# Reading an antibody interface with a HicB-like antitoxin

The starting design is an antibody Fv, made of heavy (HC) and light (LC) variable domains, modelled against a HicB-like antitoxin domain-containing protein from Bradyrhizobium.

Target: MDVTYYVALPFVIADDGLAAGEAVECLSANAAVMRAEALSRKPGCAGAVAFSRTGDPSSGDFSDAKLIRKFGEVPDDLSTL

Starting design: VH: QVQLQESGPGLVKPSETLSLTCTVSGFISTPALGHWVRQAPGKGLEWLGVIDIGGSTNYNTPFTSRLTISVDTSKNQFSLKLSSVTAADTAVYYCARGSKLTLEHWGQGTLVTVSS VL: EIVLTQSPDFQSVTPKEKVTITCRASQSVGYLLHWYQQKPDQSPKLLIKHASTLESGIPSRFSGSGSGTDFTLTINSLEAEDAATYYCQQSSDPQFTFGQGTKLEIK

This is the structural model for those sequences.
Amino acid sequence: MDVTYYVALPFVIADDGLAAGEAVECLSANAAVMRAEALSRKPGCAGAVAFSRTGDPSSGDFSDAKLIRKFGEVPDDLSTL
Amino acid sequence: QVQLQESGPGLVKPSETLSLTCTVSGFISTPALGHWVRQAPGKGLEWLGVIDIGGSTNYNTPFTSRLTISVDTSKNQFSLKLSSVTAADTAVYYCARGSKLTLEHWGQGTLVTVSS
Amino acid sequence: EIVLTQSPDFQSVTPKEKVTITCRASQSVGYLLHWYQQKPDQSPKLLIKHASTLESGIPSRFSGSGSGTDFTLTINSLEAEDAATYYCQQSSDPQFTFGQGTKLEIK
């Protein structure tokens, strides 16, 4: 049985570009979008993304992250999510 | 390592509002959801609802008209208000920190008695 | 609402014996069935998640199995400290539900 997790992830400025900050679990896609927007406006944050990931937690088989929205400056390659 | 503690009045009069706060402390390495569960004396566990850090909630359906869960991130707290209480709301109330699937860390619980 | 029915409600057991507790769901929950232990006057404690995954720090004498609607919690060699009430919980529906509980006492 598949489970979908919704996540907001900020990106902060680091020496060599953008680094991922602390991920936030949210109850819905809209909650993740609202949280990502709020995070993107915090001092020290360059941008944020809202994404989902769907899979079977008992087997550990999850699909690649599905981007929902991005705000501000985020890495061009989000495949590492 | 994470610790949760319920606080609030242990005695509430019928028709009034039950109000509890859960304080989360200790090492908090991952984001998680805040849950409330209750247990009437000698009975089983009853899930009440869940809140995320942004304030979005899901409530157990029979409680949707009486239940409010809220979060105060500045204090590492989330709270429960249950309005129009009756003797049937007498229970031990637990807060818990968990995922959307499981309840991994539980407070010690606090008994709330509804009585005249 | 997904109803979880546990069997038995109560069992008096002898130490070192194998104990089996069942949980039946009113509809399929896949593997999203979890087990908790509640010792007298204590908070519940997560034992097993996703039907069969043992939570960190839980003794290996505990195991879980099943999928869909029928699930089993097994204690392979009962210890005295295992006297408790055991609950199953499903999260297939966002409205979490618990089974009614199974109380184990030492004979």

Numbering runs sequentially along each chain and follows no antibody scheme. Nothing here is measured: all structures and outcomes are predictions.

The Fv sits across two patches. On the first, HC Pro31, Leu33, Val50, Asp52 and Ile53 meet the target loop from Ala23 to Leu27. On the second, HC Lys100 and Leu101 join LC Tyr31, Leu32 and His50 over the target's N-terminal segment and its Pro57 and Ser58. Each round compares a variant with the reference, meaning the best design so far.

## 1. HC I28S

HC Ile28, in CDR-H1, has no consistent contact with the target. Once I28S is introduced, the predicted interaction persists essentially unaltered. The variant's placement is uncertain, but the result fits a side chain with little to do at the interface. The starting design remains the reference.

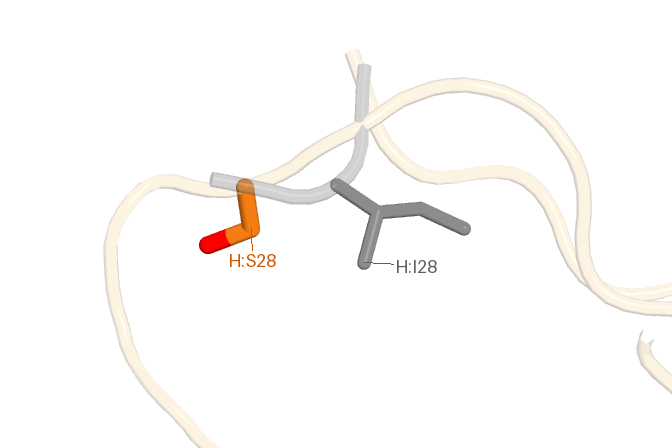
HC I28S overlaid on the reference pose, with the old side chain gray and the new one orange; target residues, blue in close-ups, are too distant to appear here. Each close-up shows one of several predicted models, with close polar atoms joined by dashes; a bond that most other predictions lack is treated as absent in the text.

## 2. LC Y31V/H50S

LC Tyr31 rests against target Ser58, and LC His50 against both Pro57 and Ser58. Following Y31V/H50S, the complex is predicted to be less stable. No reliable pose emerges. Replacing two rings with small side chains may leave this target loop poorly covered, though the pair cannot tell us which swap is responsible. Neither is kept.

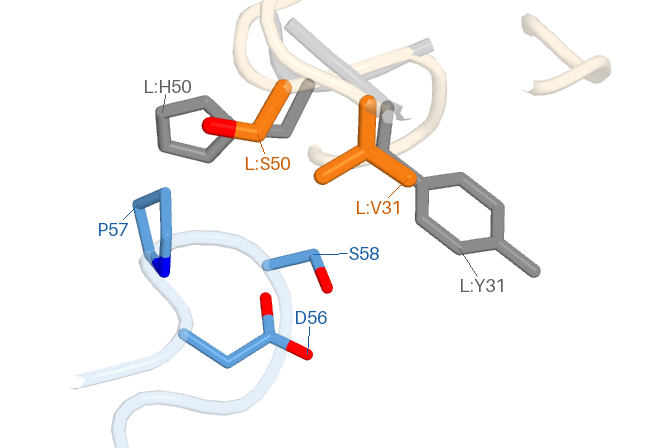
LC Y31V/H50S beside target Asp56, Pro57 and Ser58.

## 3. LC H50M

Now LC His50, the CDR-L2 partner of target Pro57 and Ser58, changes alone. H50M makes predicted binding weaker. The methionine cannot be placed with confidence, but a flexible chain is plausibly a poor substitute for a flat, polar ring lying against proline. Histidine stays.

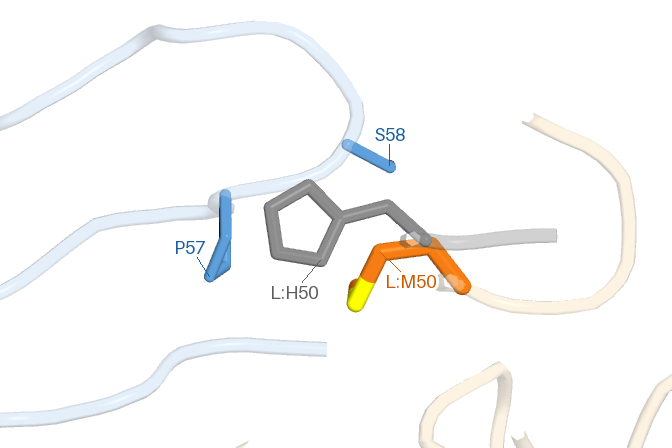
LC H50M with target Pro57 and Ser58.

## 4. HC K100A

HC Lys100, in CDR-H3, lies against target Val3 and Tyr5 and hydrogen-bonds to the backbone of Thr4. At first pass, K100A seems to hurt predicted binding, and it is dropped. The new arrangement is unclear. Lysine offers a long hydrocarbon stem for packing and a polar tip for bonding, and alanine probably reaches too short a distance to engage this strand.

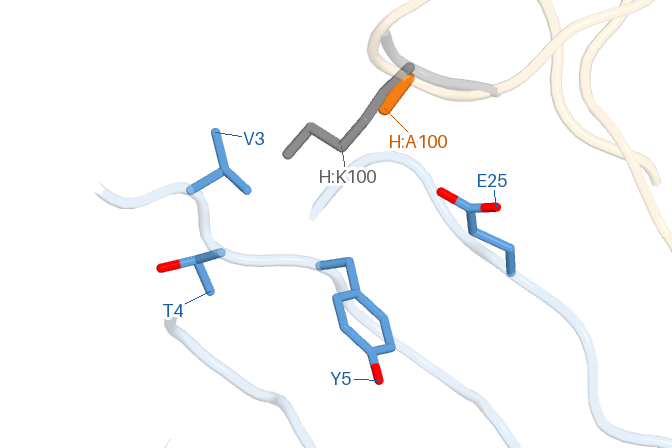
HC K100A with target Val3, Thr4, Tyr5 and Glu25.

## 5. HC L33D/D52R

HC Leu33 contacts target Glu25 and Leu27, while HC Asp52 meets Cys26 and Leu27 and hydrogen-bonds to the Leu27 backbone. Relative to the reference, L33D/D52R makes the modelled interaction weaker, so both are discarded. Without a dependable pose, we have two candidate causes: aspartate brings negative charge toward target Glu25, and arginine cannot accept a backbone hydrogen bond as Asp52 can.

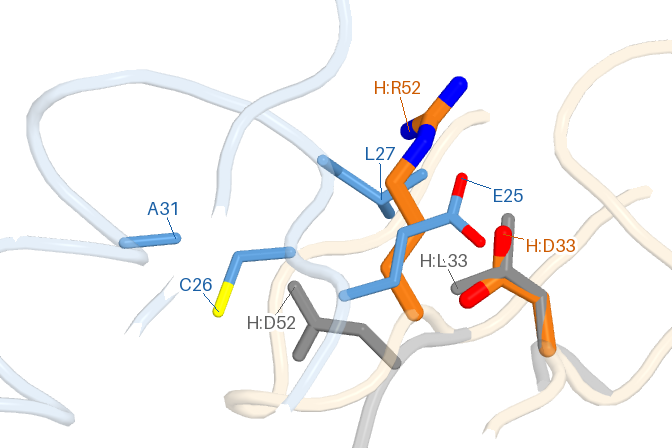
HC L33D/D52R overlaid on the reference pose, with target Glu25, Cys26, Leu27 and Ala31.

## 6. HC S56L

HC Ser56, in CDR-H2, only grazes target Leu27 and Ala31. Once S56L is introduced, the computed interaction weakens, and serine stays. The new contacts are uncertain. Nonpolar neighbours might be expected to welcome leucine, but its length or shape may not fit the available space.

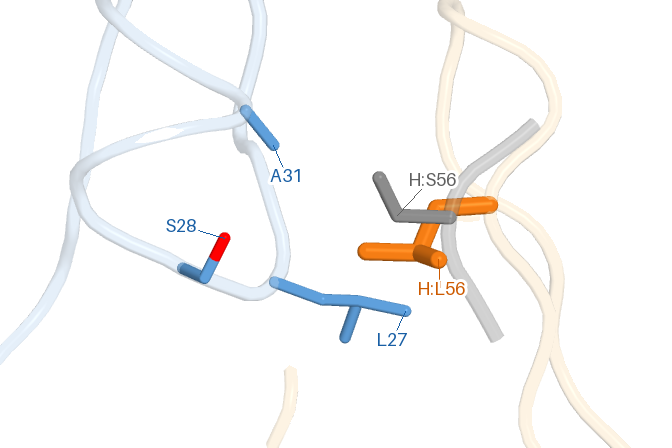
HC S56L near target Leu27, Ser28 and Ala31.

## 7. HC V50Y

HC Val50 makes a hydrophobic contact with target Leu27. Following V50Y, the modelled complex is less stable and has no well-defined pose. Because HC Leu33 and Asp52 also gather around that leucine, a tyrosine ring probably overcrowds the site. The reference keeps valine.

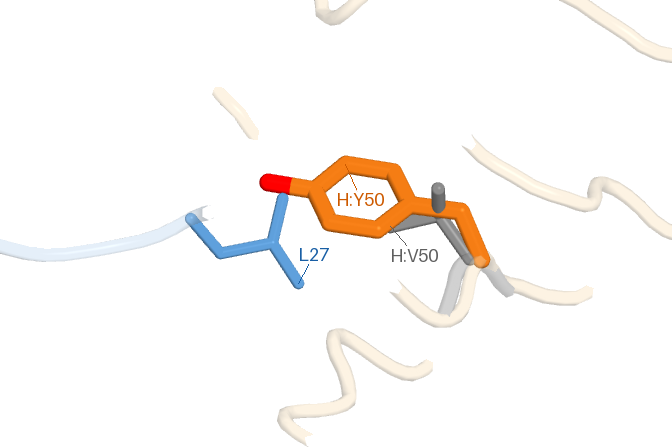
HC V50Y overlaid on the reference pose, with target Leu27.

## 8. HC I53A

HC Ile53, in CDR-H2, presses against target Val24. I53A makes predicted binding much stronger, and this variant becomes the reference. Ala53 only brushes target Val24 and the helix residue Arg35, so its own contacts do not explain the gain. One possibility is that removing a bulky, branched side chain lets the surrounding loops settle more comfortably.

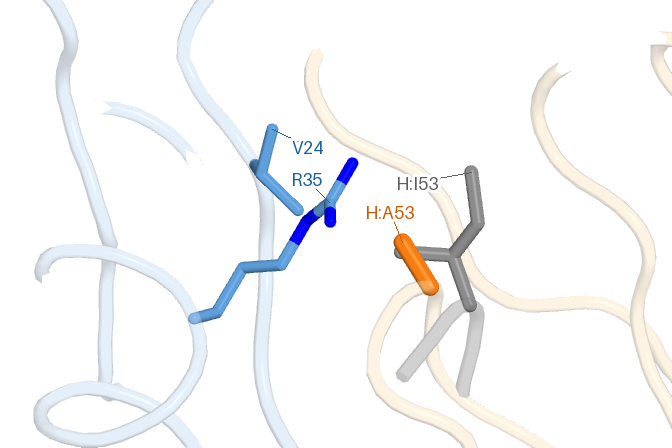
HC I53A with target Val24 and Arg35.

## 9. HC G98R

HC Gly98, in CDR-H3, makes no lasting target contact. On a first look, G98R seems to hurt predicted binding badly, and it is rejected. There is no trustworthy pose to inspect. Glycine may provide room or a backbone shape that the loop needs, which would make it important even without a contact.

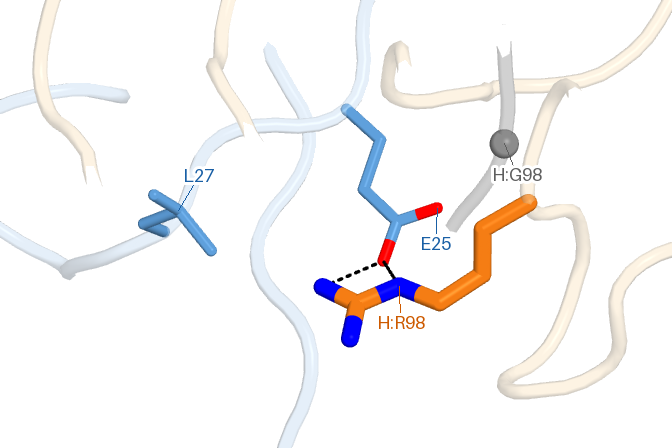
HC G98R with target Glu25 and Leu27.

## 10. HC P31G

In the current reference, HC Pro31 lies along target Ala23, Val24 and Glu25. Relative to that design, P31G makes the predicted interaction stronger, and it joins I53A in the new reference.

The Gly31 backbone hydrogen-bonds to target Glu22 and to the backbone of Glu25. HC Ser29 and the backbone of HC Thr30 also gain bonds to Glu22. Proline restricts the main chain and lacks an amide hydrogen, so glycine likely helps by giving CDR-H1 both a donor and the freedom to approach closely.

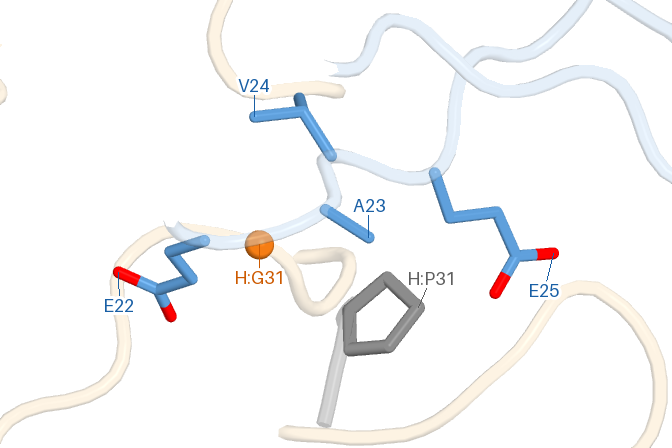
HC P31G alongside target Glu22, Ala23, Val24 and Glu25.

## 11. LC L32R

LC Leu32, in CDR-L1, nestles against target Met1 and Val3. Once L32R is introduced, the predicted interaction weakens sharply, so leucine stays. Arginine still contacts Val3 and even hydrogen-bonds to the target backbone at Met1 and Asp2. Those bonds apparently fail to repay the lost Met1 packing and the cost of placing a charge on a nonpolar patch.

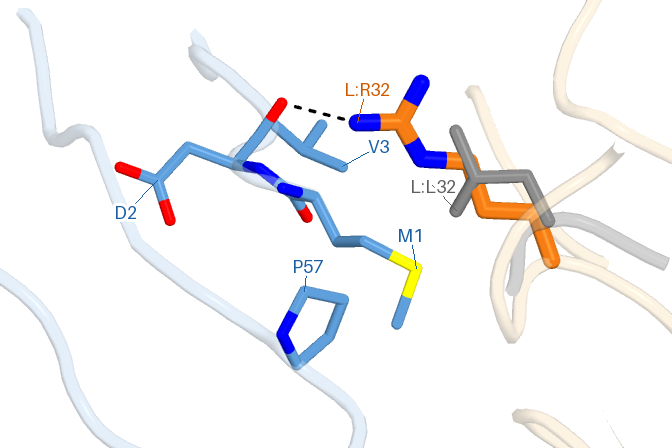
LC L32R with target Met1, Asp2, Val3 and Pro57.

## 12. HC S29D

HC Ser29 hydrogen-bonds to target Glu22. Following S29D, the complex is predicted to be about equally stable. Asp29 puts a negative charge close to that glutamate, so the contacts alone would suggest a penalty. Perhaps solvent screens the repulsion and the serine bond contributes little. The reference is unchanged.

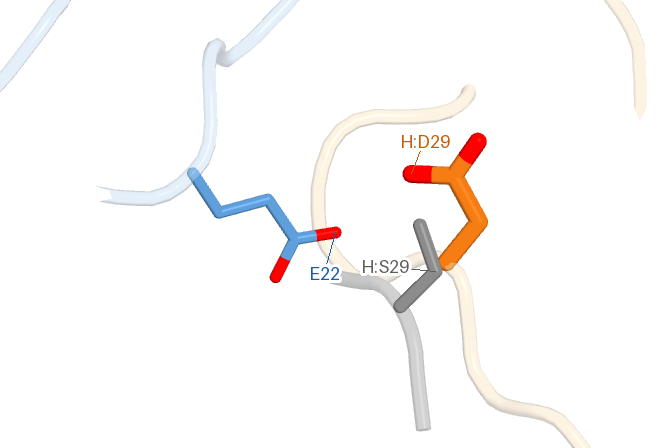
HC S29D next to target Glu22.

## 13. HC T57S

HC Thr57, in CDR-H2, makes glancing contact with target Leu27. T57S makes modelled binding no different to speak of. Serine keeps the same light touch, suggesting that threonine's methyl group adds little. The swap is not carried forward.

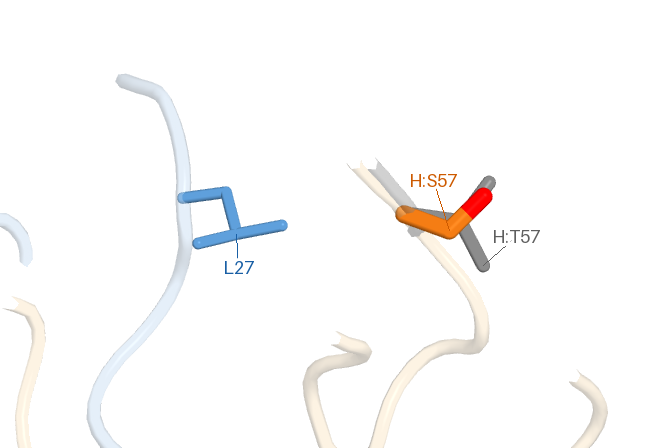
HC T57S near target Leu27.

## 14. HC S29Y/A53I

This round replaces HC Ser29, bonded to target Glu22, and restores isoleucine at HC Ala53, which skims target Val24 and Arg35. On a quick reading, S29Y/A53I seems to hurt predicted binding, and both are set aside. Tyr29 leans on Glu22, and Ile53 makes fuller contact with Val24 and Arg35. Round 8 points to isoleucine as the likely cause, although tyrosine's share is not isolated.

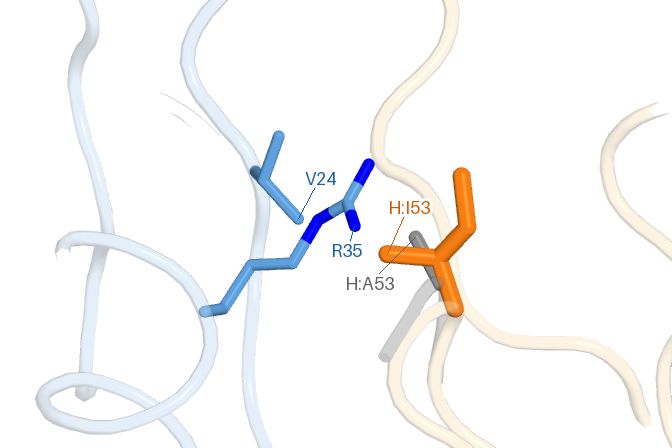
HC A53I with target Val24 and Arg35.

## 15. HC A32K/LC Y31T

HC Ala32 has no regular target contact, and LC Tyr31 now only just reaches target Met1 and Ser58. Relative to the reference, A32K/Y31T makes the computed interaction stronger, and both swaps are carried forward. HC Lys32 still has no steady partner on the target, while LC Thr31 lightly touches Met1, Asp56 and Ser58. These contacts do not explain the gain, and neither swap can be credited alone.

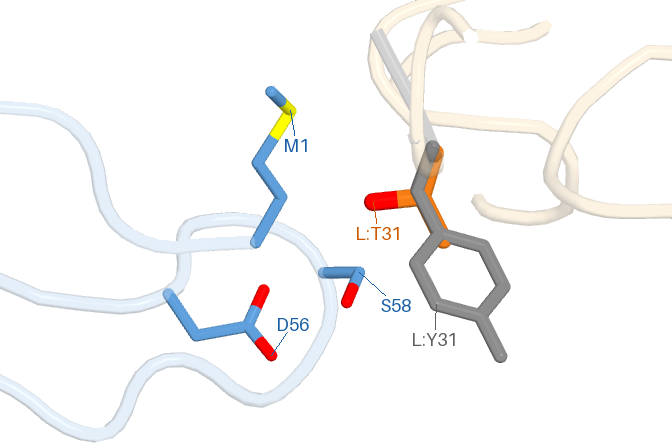
LC Y31T with target Met1, Asp56 and Ser58.

## 16. HC G31Y

HC Gly31 shares a backbone-to-backbone hydrogen bond with target Glu25. Once G31Y is introduced, the modelled interaction weakens greatly, and glycine stays. The variant cannot be positioned reliably. With glycine outperforming both proline and tyrosine, the likely requirement is an unobstructed approach between the two main chains.

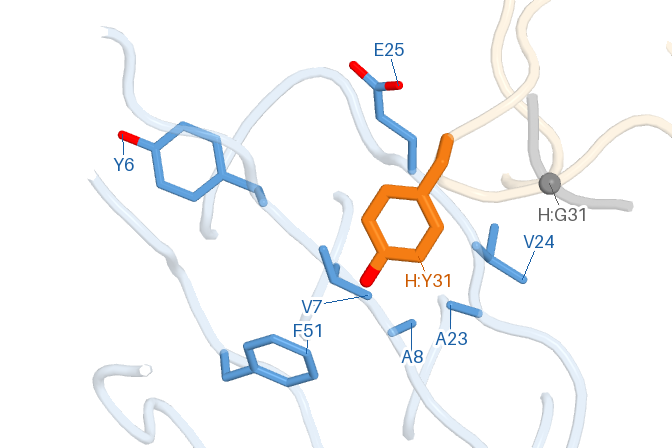
HC G31Y overlaid on the reference pose, with target residues including Ala23, Val24, Glu25 and Phe51.

## 17. HC S56V

We return to HC Ser56, in marginal contact with target Leu27 and Ala31. Following S56V, the predicted complex is about equally stable, so serine is retained. Valine sits more snugly against both residues without an evident benefit. It may fit where the longer leucine of round 6 does not, although the reference differs between these rounds.

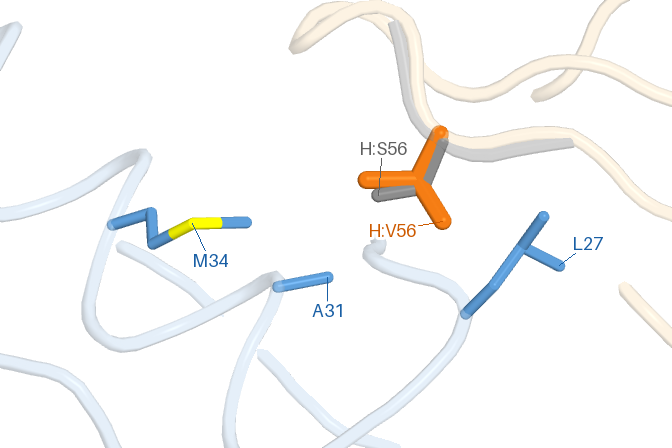
HC S56V with target Leu27, Ala31 and Met34.

## 18. HC L101Y/LC G30V

HC Leu101 bridges target Val3 and Pro57, and LC Gly30 grazes target Met1. L101Y/G30V makes predicted binding much weaker, and neither swap is kept. The resulting pose is uncertain. Tyrosine may be too large for leucine's site, valine may distort CDR-L1, or both may contribute.

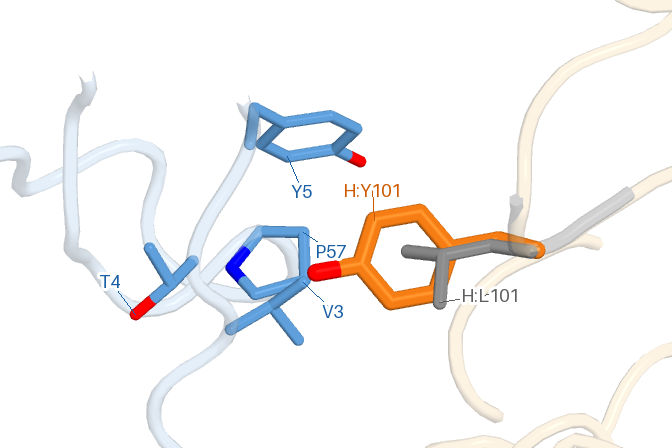
HC L101Y overlaid on the reference pose, with target Val3, Thr4, Tyr5 and Pro57.

## What the predictions favor

The best design in the series is the reference from round 15, carrying HC P31G/A32K/I53A and LC Y31T. Its interface is modelled with confidence, and its predicted binding is much stronger than that of the start.

Final design: VH: QVQLQESGPGLVKPSETLSLTCTVSGFISTGKLGHWVRQAPGKGLEWLGVIDAGGSTNYNTPFTSRLTISVDTSKNQFSLKLSSVTAADTAVYYCARGSKLTLEHWGQGTLVTVSS VL: EIVLTQSPDFQSVTPKEKVTITCRASQSVGTLLHWYQQKPDQSPKLLIKHASTLESGIPSRFSGSGSGTDFTLTINSLEAEDAATYYCQQSSDPQFTFGQGTKLEIK

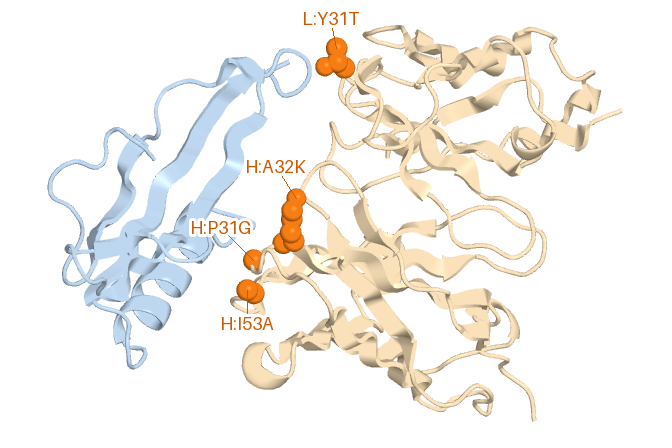
The whole final complex, with the target pale blue, the binder pale orange and side chains that differ from the start as orange spheres.

Along the target loop from Glu22 to Leu27, the predictions favor small residues at two positions, each supported by a single swap: glycine at HC 31 and alanine at HC 53. In the final model, HC Gly31 pairs with the backbone of target Glu25, and HC Thr30 bonds to Glu22. Around target Leu27, the favored set is aliphatic HC Leu33 and Val50 plus the hydrogen-bond acceptor Asp52, with positions 33 and 52 tested only together.

On the second patch, the predictions favor lysine at HC 100, lying along the target's Val3 to Tyr5 strand, and leucine at LC 32, covering Met1 and Val3. Histidine at LC 50 rests on target Pro57 and Ser58 and bonds to the Pro57 backbone. Leucine at HC 101, lysine at HC 32 and threonine at LC 31 are supported only by paired swaps.

The predictions argue against bulk at HC 31, 50, 53 and 98, leucine at HC 56 and arginine at LC 32. Modest changes at HC 28, 29, 56 and 57 make little difference. Overall, this target appears to want a close backbone fit supported by well-sized nonpolar side chains, and extra contacts alone do not ensure stronger predicted binding.